Student: The target is a bacterial ester cyclase: MTDARTVIDAHIDAFNTREPANEPWSSDAELIAPGGSFAGRDQVLGFLSVFQGAFPDGRLSVHSYVIDAEHASVEGVFAGVHDGVLQSPQGAVDPTGRSVTFRWSATYGVRGSELVSEHLYFDQLDFLGQLGLLPG

The starting nanobody is: ELQLVESGGGLVQAGGSLTVSCAASGDTSNVRWMGWSRQAPGKERELVAEIFPRKEPEYADTVKGRFTISRDNAKNTLYLQMNSLKPEDTAMYYCAAFTRNKNGKHYEHWGQGTQVTVSG

This is the structural model for those sequences.
Amino acid sequence: MTDARTVIDAHIDAFNTREPANEPWSSDAELIAPGGSFAGRDQVLGFLSVFQGAFPDGRLSVHSYVIDAEHASVEGVFAGVHDGVLQSPQGAVDPTGRSVTFRWSATYGVRGSELVSEHLYFDQLDFLGQLGLLPG
Amino acid sequence: ELQLVESGGGLVQAGGSLTVSCAASGDTSNVRWMGWSRQAPGKERELVAEIFPRKEPEYADTVKGRFTISRDNAKNTLYLQMNSLKPEDTAMYYCAAFTRNKNGKHYEHWGQGTQVTVSG
Repeated sequence: MTDARTVIDAHIDAFNTREPANEPWSSDAELIAPGGSFAGRDQVLGFLSVFQGAFPDGRLSVHSYVIDAEHASVEGVFAGVHDGVLQSPQGAVDPTGRSVTFRWSATYGVRGSELVSEHLYFDQLDFLGQLGLLPG
Repeated sequence: ELQLVESGGGLVQAGGSLTVSCAASGDTSNVRWMGWSRQAPGKERELVAEIFPRKEPEYADTVKGRFTISRDNAKNTLYLQMNSLKPEDTAMYYCAAFTRNKNGKHYEHWGQGTQVTVSG
């Protein structure tokens, strides 16, 4: 029986190694983030690719887990340098060269060996501020 | 090929200190970050500390204030200074590194580990 920790670690490893085929997202997965929601595996991978593209060396790390049978809550850090284009619904942002480190938290739903949901939280104001992108 | 070799593990009494090292050899020019993880018997591997270019190191809450990660670029060696050791710190300690080649492909590299045993 695959536990939730194993599935989440598979996602983190696949994200960090840029191996989307290894991502455990189900075809019906759902991701809710501060700036929107994403339905289905392809949209979820698309959301993740925004960070991977903007931060070519960007890395997720998990610092704590709270695990239940089919749910997990995690706290972690994303760190990277803004050396790629940041694609957003409001437009593309050219590389700023700035570094970010921001804390994130997520609650994952797990079904068997797949992720079926992620509810993601992070401080967008802090993120944009670190990039020098806050509105004047 | 990047190779990572840990050393410096051993038996230490509770309250004591120990430094473990990770020597990196081979193609070190593509290393983007390094870190330490540990795995205690019967438990999952957990992140201990990580060091990023141009940013302060990050630590797991369970070791913050007691452990210090550092890197000597001249020697291509990563260190973990562990103070105020507790029996709960007993684990195999693994060095890790991420590299990115010119085509953008990311690789994760791990050493074989060094055992730290805290008695008392």

All structures here are generated by a model, and the effects on binding are predicted from them, not measured.

Numbering each chain sequentially, what does the binder substitution His106Leu do?

Tutor: It is predicted to weaken binding. His106, in CDR3, rests against target Thr17 and Arg18 and hydrogen-bonds to the backbone of target Pro56. Leucine cannot form that bond, which may matter, but the variant has no reliable binding orientation to inspect. The starting sequence remains the working design.

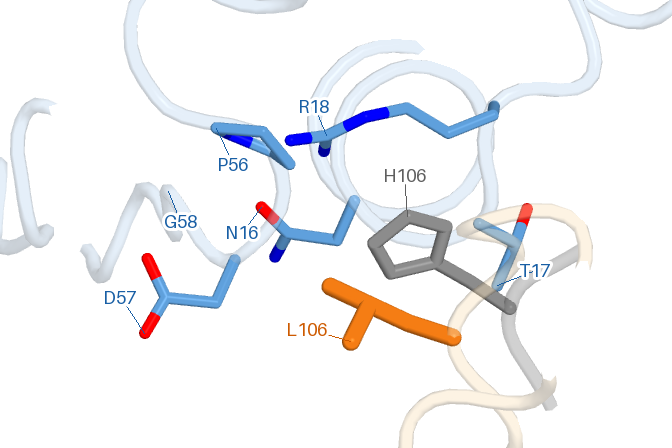
His106Leu is shown near target Thr17, Arg18 and Pro56, with the old side chain gray, the new one orange and target residues blue. Dashes in these pictures mark polar contacts in a single prediction; some don't hold up in repeat predictions, and the text doesn't count them.

Student: What about Glu58Ile, in CDR2?

Tutor: Predicted affinity rises. Both side chains lie against target Val77 and Thr101, and binder Leu47 now also meets target His63. The valine and the threonine's methyl group offer a nonpolar surface, which probably suits isoleucine better than a charged carboxylate. Ile58 joins the working design.

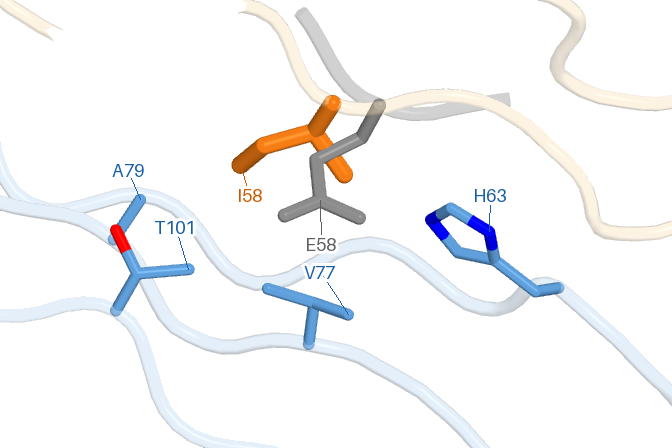
Glu58Ile is shown with target His63, Val77, Ala79 and Thr101.

Student: How do Phe52Ile in CDR2 and His106Phe fare together?

Tutor: The pair is predicted to be tolerated, with little net change. Phe52 touches target Arg59 and Ala79, whereas isoleucine reaches only Ala79. Phe106 keeps target Thr17 and Arg18 but exchanges the Pro56 hydrogen bond for contact with Asp57. Elsewhere, binder Arg54 and Phe98 gain contacts, while binder Lys55 loses a hydrogen bond to target Thr101. Gains and losses may cancel, and neither substitution is kept.

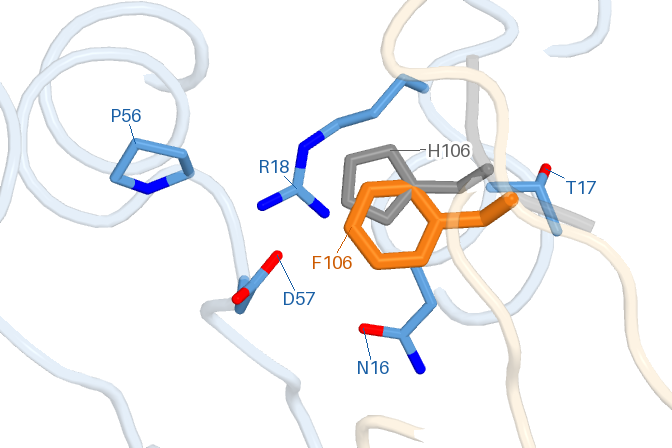
His106Phe is shown with target Thr17, Arg18, Pro56 and Asp57.

Student: What happens with Trp33Glu, in CDR1?

Tutor: Predicted affinity falls sharply. Trp33 lies against target Arg59. Glutamate might seem a natural partner for arginine, yet the variant cannot be placed on the target with confidence. The broad indole ring probably gives the arginine a packing surface that a small acid cannot supply, so Trp33 stays.

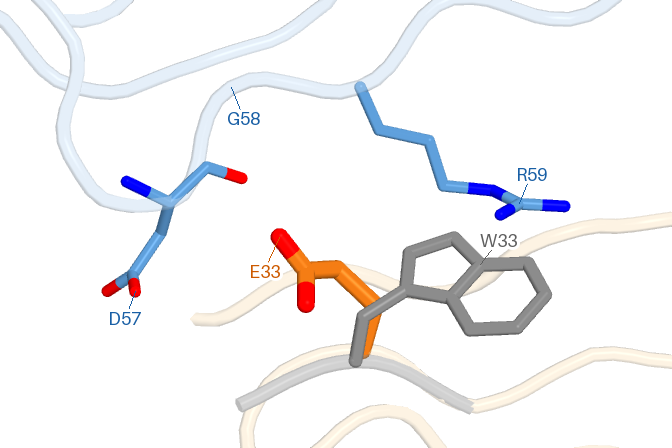
Trp33Glu is overlaid on the earlier design's pose beside target Asp57, Gly58 and Arg59.

Student: The next round combines Arg54Trp and Pro57Ile, both in CDR2. What is the result?

Tutor: Together they are predicted to strengthen binding. Arg54 has no consistent partner, whereas tryptophan spreads over target Ala79, Gly80, Val81 and Ser99. Binder Glu56 gains contact with target Thr101 as binder Lys55 lets go of that residue and Ser99. Covering a largely nonpolar patch plausibly explains the gain. Binder position 57 makes no steady contact before or after, but removing proline could alter the loop, so the credit cannot be separated. Both are carried forward.

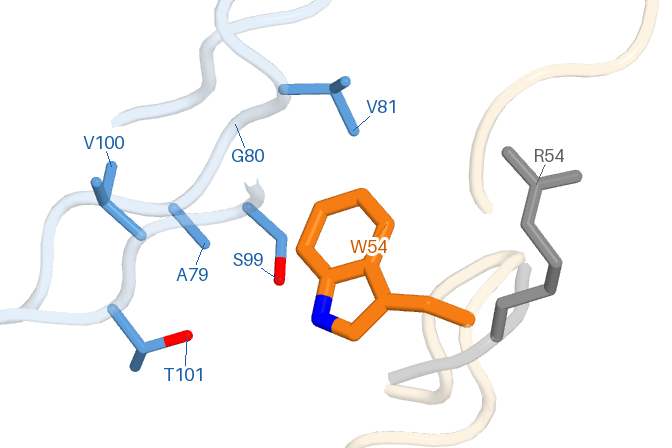
Arg54Trp is shown with target Ala79, Gly80, Val81 and Ser99.

Student: And Trp33Met with Phe98Asp, in CDR3?

Tutor: That combination is predicted to be very damaging. Both original rings touch target Arg59, and Phe98 also meets target Asn16. No dependable complex emerges for the variant. Losing the indole again is a plausible cause, although the new charge at 98 could contribute. The working design is unchanged.

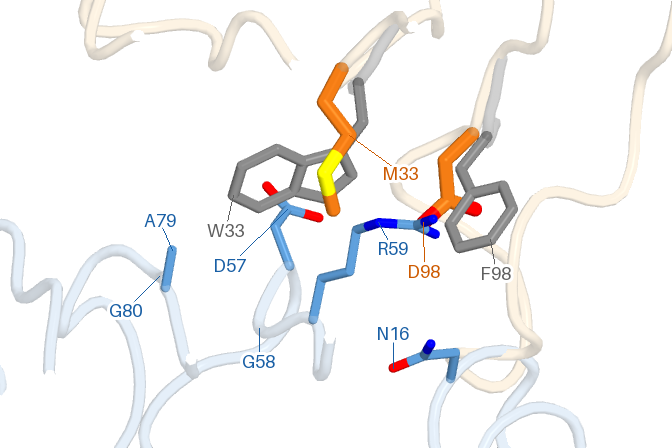
Trp33Met and Phe98Asp are overlaid on the earlier design's pose near target Asn16, Asp57 and Arg59.

Student: What does Arg100Trp do in CDR3?

Tutor: Predicted affinity decreases. Arg100 forms a salt bridge with target Asp57. Tryptophan leans on that aspartate and neighboring Pro56, but the packing apparently does not repay the lost charge pairing. Arg100 is retained.

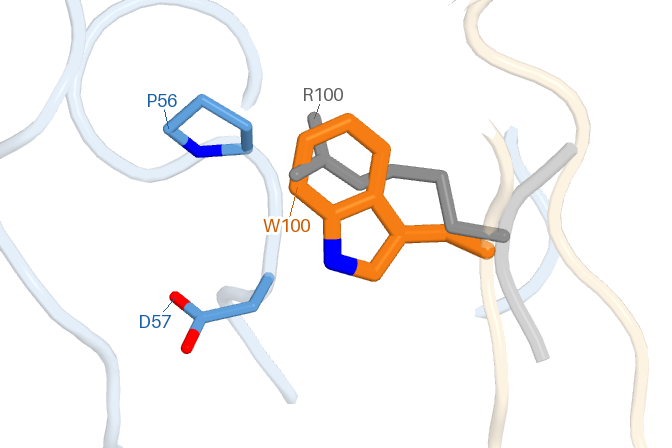
Arg100Trp is shown with target Pro56 and Asp57.

Student: How about His106Trp?

Tutor: It is predicted to weaken binding. Tryptophan keeps target Thr17 and Arg18 and adds Asp57, but loses the hydrogen bond to Pro56. Packing also disappears between binder Arg32 and target Asp57, and between binder Phe98 and target Asn16. The larger ring may unsettle its neighbors, and it is not adopted.

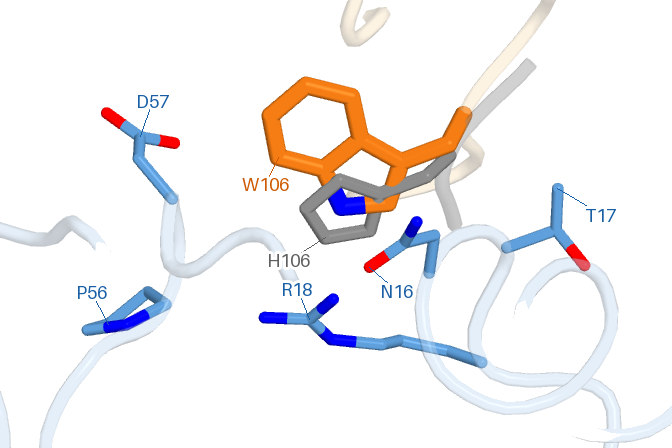
His106Trp is shown with target Asn16, Thr17, Arg18, Pro56 and Asp57.

Student: What comes of pairing Phe98Ala with His106Phe?

Tutor: Predicted affinity increases greatly. Ala98 gives up target Asn16 and only grazes Arg59. Phe106 lacks histidine's bond to target Pro56, but sits against Asn16 and Arg18, and its backbone hydrogen-bonds to that of target Thr17. Binder Asp61 gains a salt bridge to target Arg103, while binder Glu50 loses one to target Arg59.

Phe106 brings no net gain in the earlier pairing, where Phe98 is present, so shrinking residue 98 may let it settle differently. That is only an inference, since neither substitution appears alone. Both enter the working design.

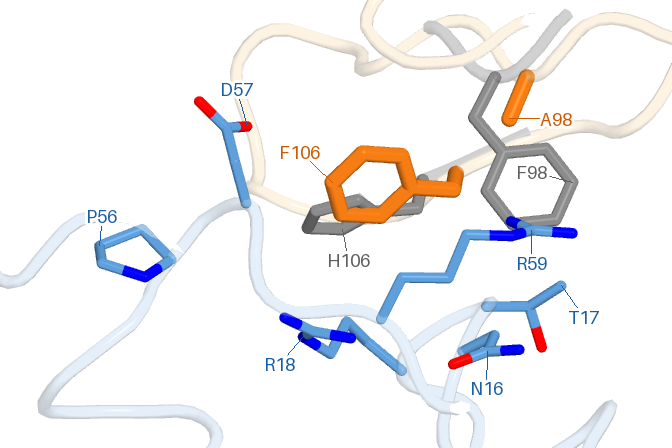
His106Phe and Phe98Ala are shown with target Asn16, Thr17, Arg18 and Arg59.

Student: What about Trp54Asn with Gly104Gln, in CDR3?

Tutor: Predicted affinity falls steeply. Trp54 now covers target Asp57, Ala79, Gly80 and Val81. Asparagine touches target Gly80 and Ser99 and hydrogen-bonds to Thr101 and the Val100 backbone. Residue 104 only brushes target Arg18 either way. Although other binder residues pick up target Asp57, binder Leu47 and Ile58 lose contacts and the bridge to target Arg103 disappears. The new hydrogen bonds seem a poor exchange for the ring's coverage, though replacing a flexible glycine may also cost something. Neither is kept.

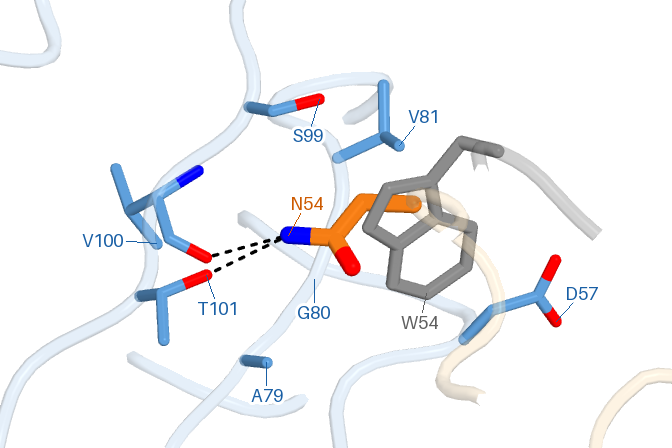
Trp54Asn is shown with target Ala79, Gly80, Val81, Ser99, Val100 and Thr101.

Student: How does Glu50Thr, in CDR2, fare?

Tutor: It is predicted to weaken binding greatly. Glu50 hydrogen-bonds to target Ser61 and His63, whereas threonine merely skims target Arg59. Binder Asp61 also ends up near the similarly charged target Glu75. Threonine can form hydrogen bonds, but is probably too short to reach these partners. Glu50 stays.

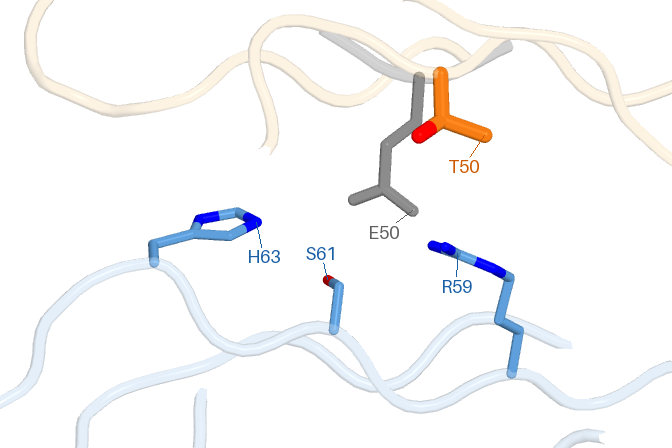
Glu50Thr is shown with target Arg59, Ser61 and His63.

Student: And if Glu50Thr comes with Glu108Asp, in CDR3?

Tutor: Predicted affinity again falls far below that of the working design. Asp108 preserves glutamate's salt bridge to target Arg59 and avoids its closeness to negatively charged target Asp13, but Thr50 has no stable partner. The binder shifts, gaining contacts around target Ala79, Val81 and Ser99 while losing others, including binder Arg45's backbone hydrogen bond to target Arg5. Any relief of repulsion seems too small to offset losing Glu50, and the pair is dropped.

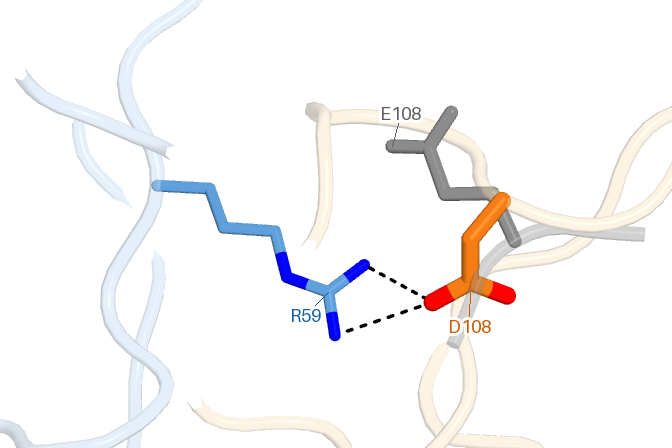
Glu108Asp is shown beside target Arg59, with the old binder overlaid on the new pose.

Student: What do Arg32Ala in CDR1 and Lys105Arg in CDR3 do?

Tutor: They are predicted to be severely damaging together. Arg32 forms a salt bridge with target Asp57, while Lys105 forms one with target Glu19 and hydrogen-bonds to the target's Arg18 backbone. The variant's placement is uncertain. Alanine removes a charge that the lysine-to-arginine swap conserves, making position 32 the likelier culprit, but this round cannot separate them. Both original residues remain.

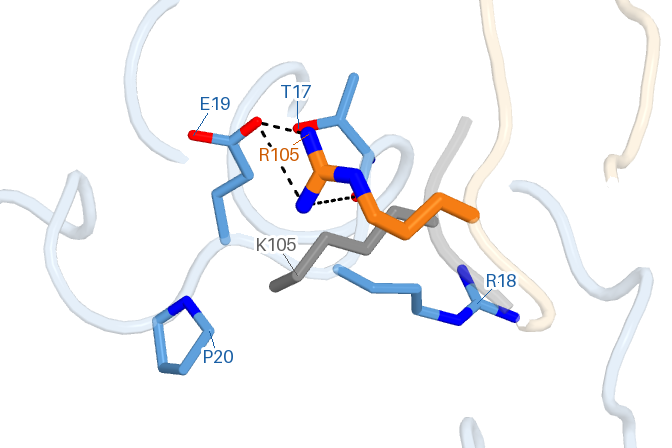
Lys105Arg is shown with target Thr17, Arg18, Glu19 and Pro20.

Student: What about Arg32Tyr with Glu50Gln?

Tutor: Predicted affinity decreases sharply. Tyrosine cannot reproduce the salt bridge to target Asp57, and glutamine changes the charge and hydrogen-bonding pattern offered to target Ser61 and His63. Either could matter, but there is no trustworthy bound structure to show how. The working design stands.

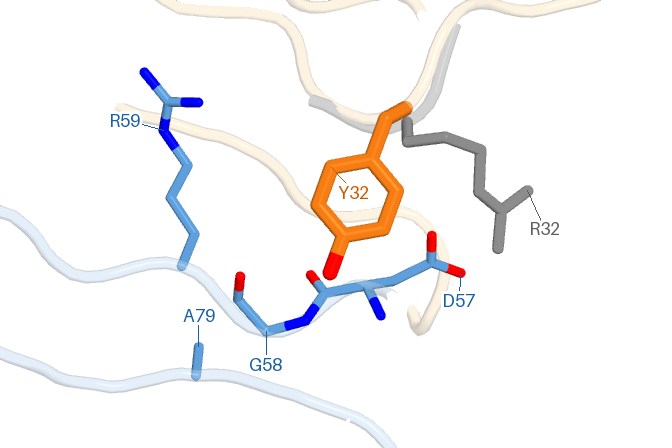
Arg32Tyr is overlaid on the earlier design's pose near target Asp57, Gly58, Arg59 and Ala79.

Student: And Trp33Leu with Gly104Tyr?

Tutor: The pair is predicted to weaken binding markedly. Leucine removes the ring beside target Arg59, and tyrosine adds bulk where glycine scarcely reaches target Arg18. The modelled complex is too uncertain to reveal new contacts. The result fits the other Trp33 replacements, although Tyr104 may share the blame. Neither is adopted.

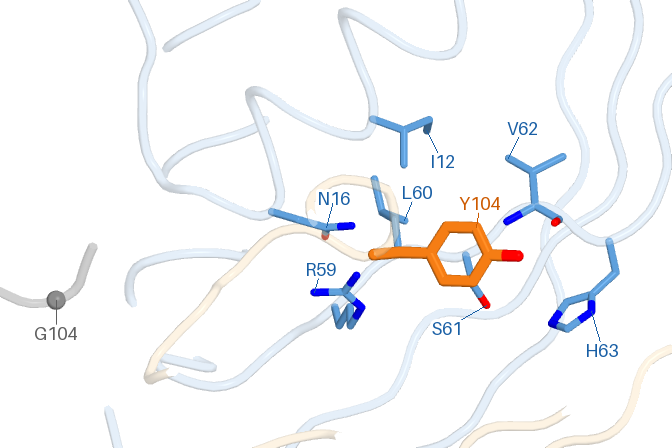
Gly104Tyr is overlaid on the earlier design's pose with target Ile12, Asn16, Arg59, Ser61 and His63.

Student: Which design comes out best overall?

Tutor: The one carrying Arg54Trp, Pro57Ile, Glu58Ile, Phe98Ala and His106Phe. Its interface is confidently modelled, and its predicted affinity is far above that of the start. Its sequence is: ELQLVESGGGLVQAGGSLTVSCAASGDTSNVRWMGWSRQAPGKERELVAEIFPWKEIIYADTVKGRFTISRDNAKNTLYLQMNSLKPEDTAMYYCAAATRNKNGKFYEHWGQGTQVTVSG

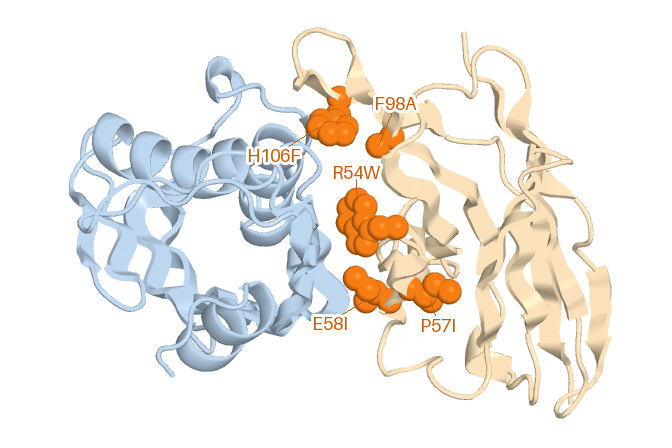
The final complex is shown with the target pale blue, the binder pale orange and the side chains that differ from the start as orange spheres.

Student: What does this target want from a binder?

Tutor: The predictions favor nonpolar side chains over the target's strands: isoleucine at binder position 58 against Val77 and Thr101, and tryptophan at 54, introduced with Ile57, across Ala79 to Val81. They also favor phenylalanine at 106, against target Asn16 and Arg18, when paired with a small alanine at 98.

Single substitutions support keeping the binder's aromatic Trp33 against target Arg59, its long, polar Glu50 reaching target Ser61 and His63, and its positive Arg100 beside target Asp57. Paired substitutions suggest, less firmly, keeping binder Arg32 and Lys105 for target Asp57 and Glu19, along with binder Gly104.

The changes to avoid, according to the predictions, are removing the tryptophan at 33 or 54, shortening Glu50, trading a salt bridge to target Asp57 for bulk, and putting leucine or tryptophan at 106, at least while Phe98 is present.